A binder for this site had to cover exposed aromatic and aliphatic side chains while also satisfying the charged groups and backbone edges between them. The target was a Crp/Fnr family transcriptional regulator from Catalimonadaceae, possibly a single domain of it, and the binder was a 73-residue miniprotein. All structures were modeled, and every effect on binding was computed rather than measured.

Target sequence: MNAILSTLPAWSIDSGKKRFAPSGLNHLQHDYEVVTYPKGHILFQEGHSPWGLYFIQKGKVKLYKYGSDGKEQIIRIAGDQEFLGYTALLNDMKYHVSAAIIQDAMLTFIPRQDFLDTFGKDSQVAQHFTHLLCRDLVETEQRLVAQAYRPVRGRLAEALLSLDNLYEQQDSDEESFIKLSRHDLASFLGTAKETVIRLLSEFKSENLITTDGQLISVLNPQGLLRISQMYE

Starting binder: MSDDEELSPEEILEAFARRPGFRFRVVEPPPGELPGPSDPDDPRFPAWLKRHPNYERYLSYLLPAQRRRAEEA

A model of the two together, with the target as the first chain:
């Protein structure tokens, strides 16, 4: 816990004592909030109207939709240093996905008007979010094809590699640890929880991963990569 | 060109911090206190906001329909 706080930029921890050039708004108490949310908290829901942008200082958030059968499909898992909610803000629309905290999180809130004003005035900010939108589109297209044609075993191998990378940025110099429930992993893959449990057991017996409760450690990333590429 | 010229996410946040009229304050809740609703369309949000020490600031961020519901609570 303390090591994570020591890695945050000083300005992200300080109270509103940092002063930028006066603009006639000095009497307003416009501070962004950095709020801790526990696992399970619903950050926003599909069909609701965005009021601002979220930034993950630490933690993990799932973006998801429900299918017609009531089963959850996870669209993306976002981690440290990622923004959430820019698509709906930039397209002036209601949320097209829901967001929920899956690992205790510390989030920064940026009000809608401040985000849109800065986006409109700063070309580097605009370029950043444009590239995020393009990345999101490419990733979604790749997952669409994978979900249609690749077997779950290959998709699980790819998912574990992606999650290993996402969790690598925690405060450990040692092996990374994926902490994601079997339910959420199944929701990410669009398959039954029992299928995920069986496949994880197979990967464990093949010395590709090890597990401790919900924790998953990747032992052989090249082996998982081969499995993820086997089907084409 | 496309990969190496982008600012990091922290640098983007810093750009917000350096803009006139944009202020940063880290607010940590007291230990053990649960955060309120984060979604202004949550039915519990108006009651939570009414008791929030930054009520007027948050009210100013809301869309018109959300603001009307919050003010009616």
């Amino acid at each position: 816990m303390n090591a994570i706080l020591s890695t945050l930029p000083a300005w992200s921890i300080d109270s509103g004592k940092k002063r930028f050039a006066p603009s006639g708004l000095n009497h307003l108490q416009h501070d962004y909030e950095v709020v801790t949310y526990p696992k399970g908290h619903i950050l926003f829901q599909e069909g609701h109207s965005p009021w601002g942008l979220y930034f993950i200082q630490k933690g993990k958030v799932k973006l998801y939709k429900y299918g017609s059968d009531g089963k959850e499909q996870i669209i993306r898992i976002a981690g440290d240093q990622e923004f959430l909610g820019y698509t709906a803000l930039l397209n002036d629309m209601k949320y097209h996905v829901s967001a929920a905290i899956i690992q205790d999180a510390m989030l920064t809130f940026i009000p809608r008007q401040d985000f849109l004003d800065t986006f409109g005035k700063d070309s580097q900010v605009a370029q950043h979010f444009t590239h995020l939108l393009c990345r999101d589109l490419v990733e979604t297209e790749q997952r669409l094809v994978a979900q249609a044609y690749r077997p779950v075993r290959g998709r699980l191998a790819e998912a574990l590699l992606s999650l290993d990378n996402l969790y690598e940025q925690q405060d450990s110099d040692e092996e990374s640890f994926i902490k994601l429930s079997r339910h959420d992993l199944a929701s990410f893959l669009g398959t039954a929880k029992e299928t995920v449990i069986r496949l994880l057991s197979e990967f464990k017996s093949e010395n590709l991963i090890t597990t401790d409760g919900q924790l998953i450690s990747v032992l052989n990333p090249q082996g998982l990569l081969r499995i993820s590429q086997m089907y084409e | 060109m496309s990969d190496d010229e982008e600012l990091s996410p922290e640098e983007i946040l810093e750009a917000f911090a350096r803009r006139p009229g944009f202020r940063f304050r880290v607010v940590e809740p007291p230990p053990g206190e649960l955060p309120g609703p984060s979604d202004p369309d949550d039915p519990r949000f108006p009651a939570w906001l009414k008791r929030h020490p930054n009520y007027e600031r948050y009210l100013s961020y809301l869309l018109p329909a959300q603001r009307r519901r919050a003010e009616e609570a």

The binder's first helix lay on a hydrophobic target patch around F55, F83 and I110. A strand followed target Y32 to V34, and a long loop and the later helices surrounded target W51. Each mutant was compared with the baseline, the best design up to that point. Substitutions always refer to the binder.

L13Q and E28F were made together. L13, in the first helix, had rested on target F55 and F83, while loop residue E28 had no consistent partner. The mutant was predicted to bind more weakly. In a shifted pose, Q13 kept target F55 and hydrogen-bonded to Q57 but lost F83, and F28 met target T36. Reduced hydrophobic packing was a plausible cause, although the two effects could not be separated.

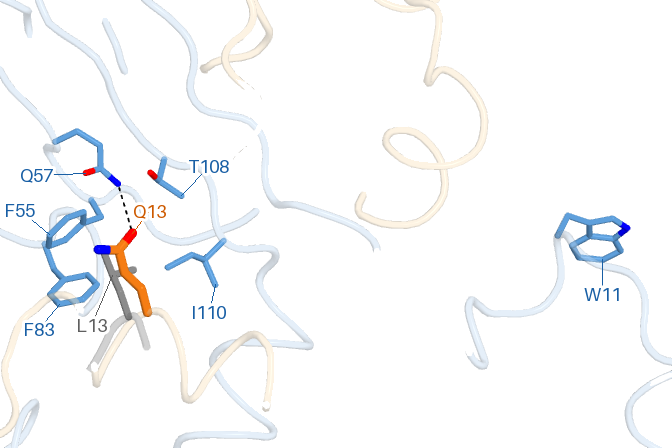
L13Q, with the old side chain in gray, the new one in orange, and target residues including F55, Q57 and F83 in blue. Throughout, dashed lines are the polar contacts of just the one model drawn; a bond that most other predictions lack is treated as absent in the text.

D41Y replaced a loop aspartate that lay against target H48 and hydrogen-bonded to the backbone of S49. It was predicted to weaken binding greatly. No reliable pose emerged, but a bulky ring probably could not reproduce the short carboxylate's hydrogen bond.

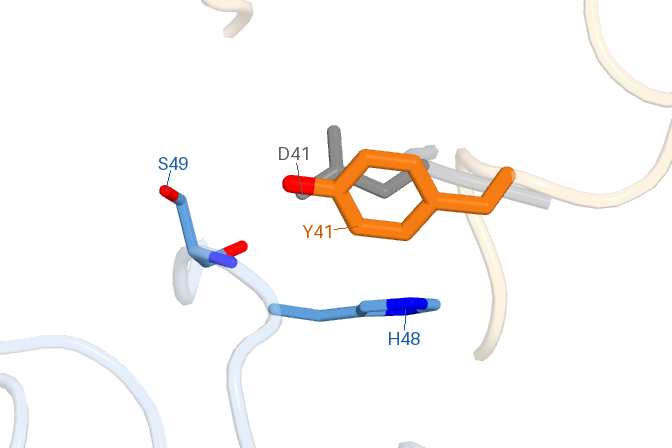
D41Y laid onto the earlier pose, beside target H48 and S49.

F16W was paired with D42Q. F16, in the first helix, had nestled against target I110, F115 and T118, whereas loop residue D42 only grazed target H48. The calculation strongly disfavored the pair. The binder could not be placed with confidence. The larger indole may have overfilled the pocket, though D42Q could also have contributed.

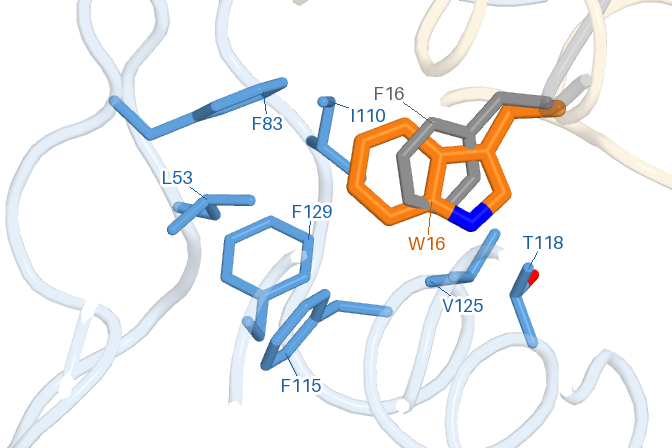
F16W among target F83, I110, F115 and T118.

Q66H altered a fourth-helix glutamine that hydrogen-bonded to the backbone of target S49. This mutant scored far below the baseline. Its pose was uncertain, and the rigid imidazole perhaps could not place a polar group where the flexible amide had.

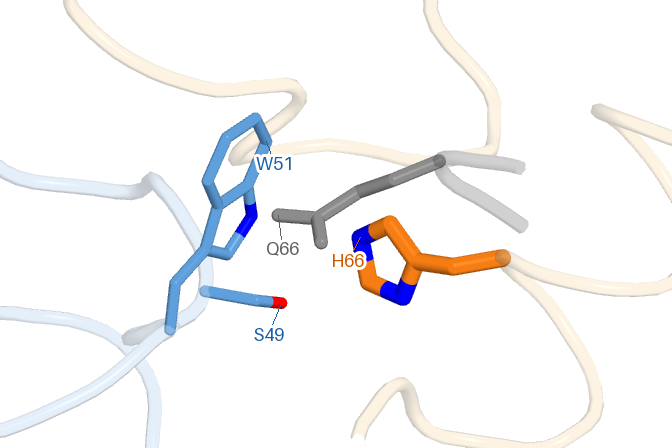
Q66H near target S49 and W51.

F45W enlarged a second-helix ring that leaned on target W51. Predicted binding became much weaker. Without a dependable model the cause remained open, but there may have been too little room for a second indole.

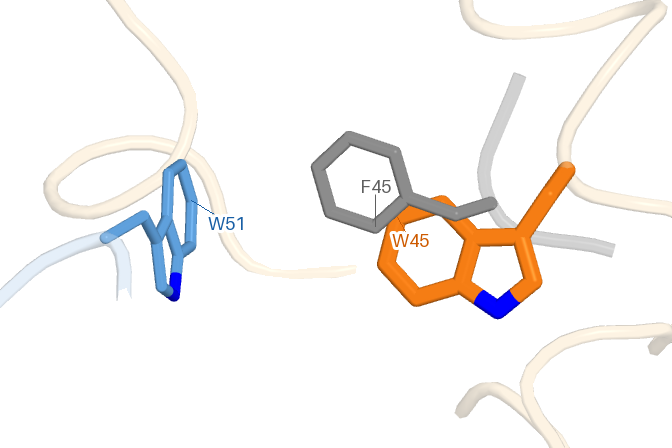
F45W laid onto the earlier pose, next to target W51.

E6M changed a glutamate near the N terminus that both touched and hydrogen-bonded to target H131. The calculation showed essentially no difference, and E6 stayed. The pose moved, with M6 still against target H131, suggesting that the hydrogen bond was dispensable.

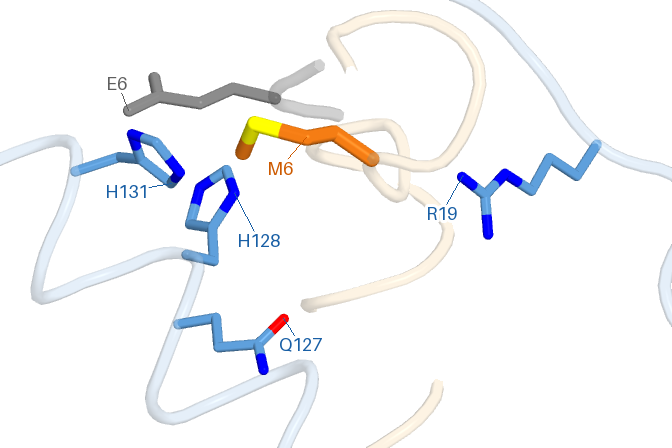
E6M near target H128 and H131.

E28L and P29A changed neighboring loop residues, of which E28 had no stable contact and P29 only brushed target T36. Together they were predicted to weaken binding. The resulting pose was unreliable, and the sparse original contacts did not explain the loss. Removing the proline may have loosened the loop.

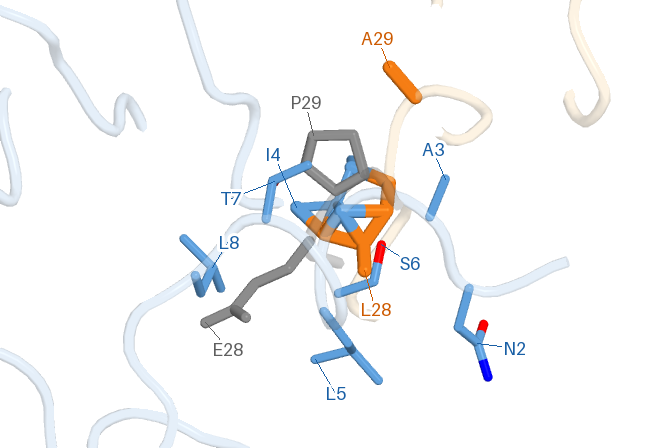
E28L and P29A, with target residues N2 through L8.

G36L added a side chain to a loop position that had skimmed target Y37 and H41. The mutant scored about level with the baseline and was not kept. In an altered pose, L36 touched target V35 and made a backbone hydrogen bond to Y37, but these contacts brought no net predicted gain.

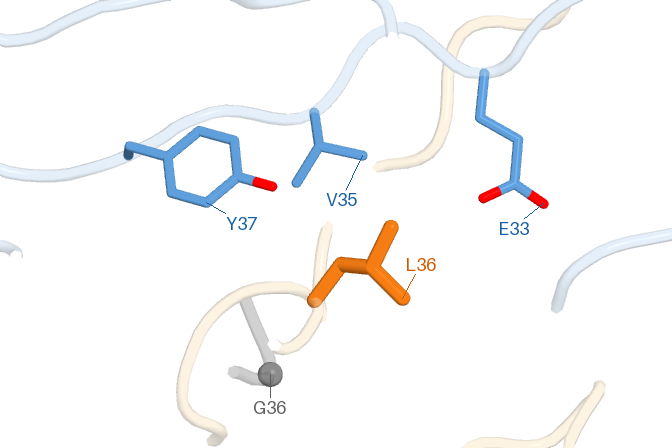
G36L beside target E33, V35 and Y37.

Q66S shortened the side chain that reached the backbone of target S49. Much weaker binding was predicted. Again there was no trustworthy pose. Since neither histidine nor serine could stand in, the position seemed to need glutamine's particular reach and amide geometry.

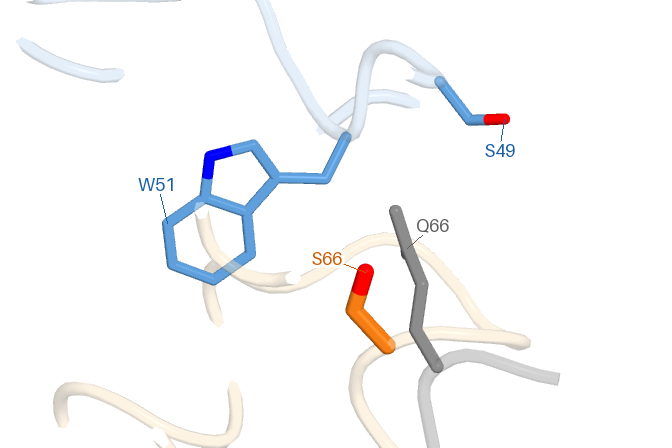
Q66S laid onto the earlier pose, near target S49 and W51.

L63S replaced a loop leucine that lay along target R112. Predicted binding was about unchanged, and the baseline stood. S63 had no lasting contact, and as the pose shifted, binder P37 gained contacts with target Y37 and W51 while binder S38 lost some of its own. The leucine's contact appeared nonessential, or was offset by this rearrangement.

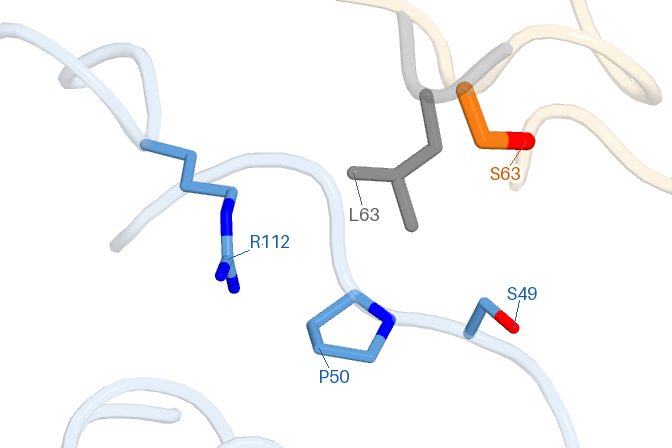
L63S near target S49, P50 and R112.

L34E put a charge on a loop position with no regular target partner. The calculation favored it, and it entered the baseline. E34 also stayed clear of the target, so contacts did not explain the gain. A carboxylate may simply have suited an exposed position better.

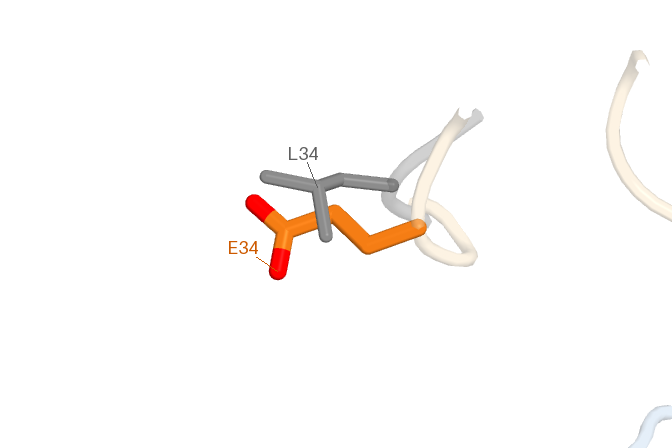
L34E, with no target residue close enough to be drawn.

P20Y replaced a first-helix proline that had made no persistent target contact. This mutant was predicted to bind more tightly and became the baseline. Y20 lay against target D114 and hydrogen-bonded to D117. Nearby, binder E10, F16 and R19 gained contacts with target Q81, V125 and T118, respectively. Tyrosine probably suited this acidic edge by offering both a broad ring and a hydroxyl donor, and removing proline may have helped the helix settle.

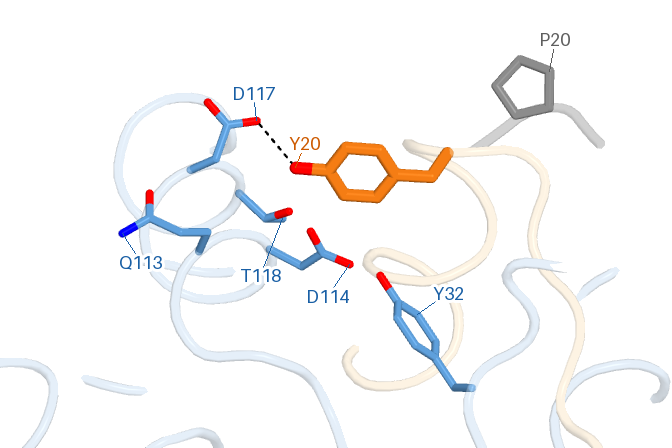
P20Y beside target D114 and D117, with the old binder laid onto the new pose.

F22S was combined with A65E. Loop residue F22 had covered target H30, D31 and Y32, while A65, in the fourth helix, had no steady partner. The pair was predicted to strengthen binding, and both were carried forward. S22 hydrogen-bonded to the backbone of target H30 and still touched Y32, binder Y20 gained contact with target H30, and E65 remained unengaged. A small hydroxyl may have fitted this polar edge better than a ring, but neither substitution was tested alone.

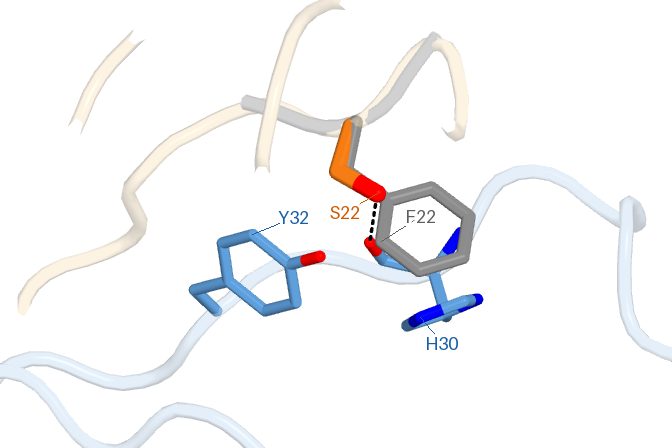
F22S beside target H30 and Y32, with the old binder laid onto the new pose.

S38K and L63P changed two loop positions. S38 had touched target Y37 and L43 and hydrogen-bonded to H41 and the backbones of I42 and L43, while L63 had lain along target R112. The mutant scored far below the baseline. K38 formed a salt bridge with target E33 and lay against W51, Y54 and F109, but the serine's side-chain bonds disappeared, as did the bond from binder N54 to target E33. P63 made no stable contact. The earlier tolerance of L63S pointed toward S38K as the cause, although proline could have distorted its own loop.

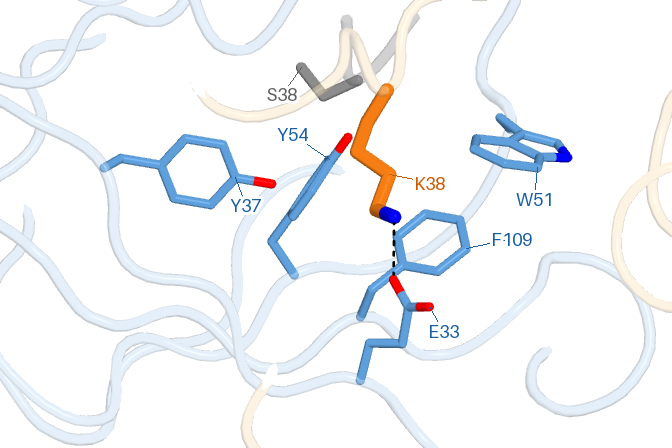
S38K among target E33, W51, Y54 and F109, with the old binder laid onto the new pose.

L13A trimmed the leucine that in this baseline contacted target F55, F83 and I110. It was disfavored by the calculation. A13 retained both target phenylalanines but no longer reached I110. Together with the L13Q mutant, this suggested a need for both size and nonpolar character.

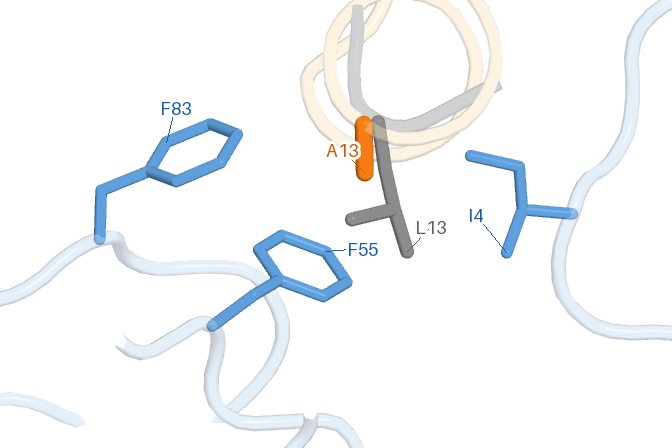
L13A near target F55 and F83, with the old binder laid onto the new pose.

The best design carried P20Y, F22S, L34E and A65E. It scored far above the starting binder, and its interface was modeled with confidence.

Final binder: MSDDEELSPEEILEAFARRYGSRFRVVEPPPGEEPGPSDPDDPRFPAWLKRHPNYERYLSYLLPEQRRRAEEA

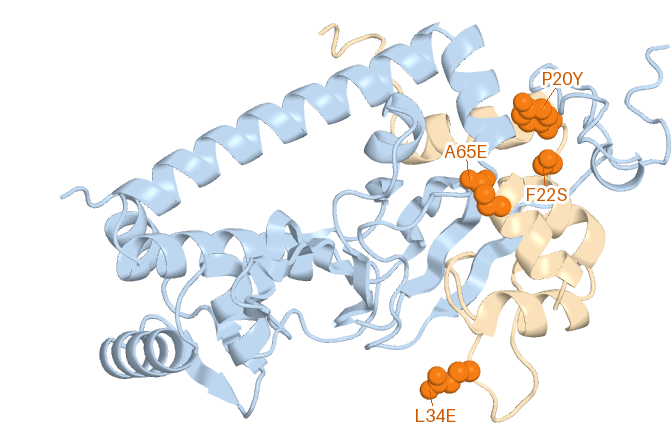
The final complex, with the target in pale blue, the binder in pale orange and the substituted side chains as orange spheres.

Overall, the predictions favored a nonpolar helix face, formed by binder I12, L13 and F16, on the target patch around F55, F83, I110 and F115. They also favored tyrosine at binder position 20, beside target D114 and D117. Binder R23, R25 and V27 paired through their backbones with target Y32 and V34, while binder F45, Y58 and Y61 gathered around target W51. The polar anchors appeared to need an exact fit: binder S38 against the target backbone at I42 and L43, and binder D41 and Q66 against that of S49. Serine at binder position 22 and glutamate at 65 were favored as a pair, and glutamate at 34 on its own.

The calculation argued against shrinking binder L13, enlarging F45 or replacing the polar anchors and, less certainly, against enlarging F16 or adding hydrophobic side chains at position 28. The evidence for S38, F16 and E28 came only from paired substitutions.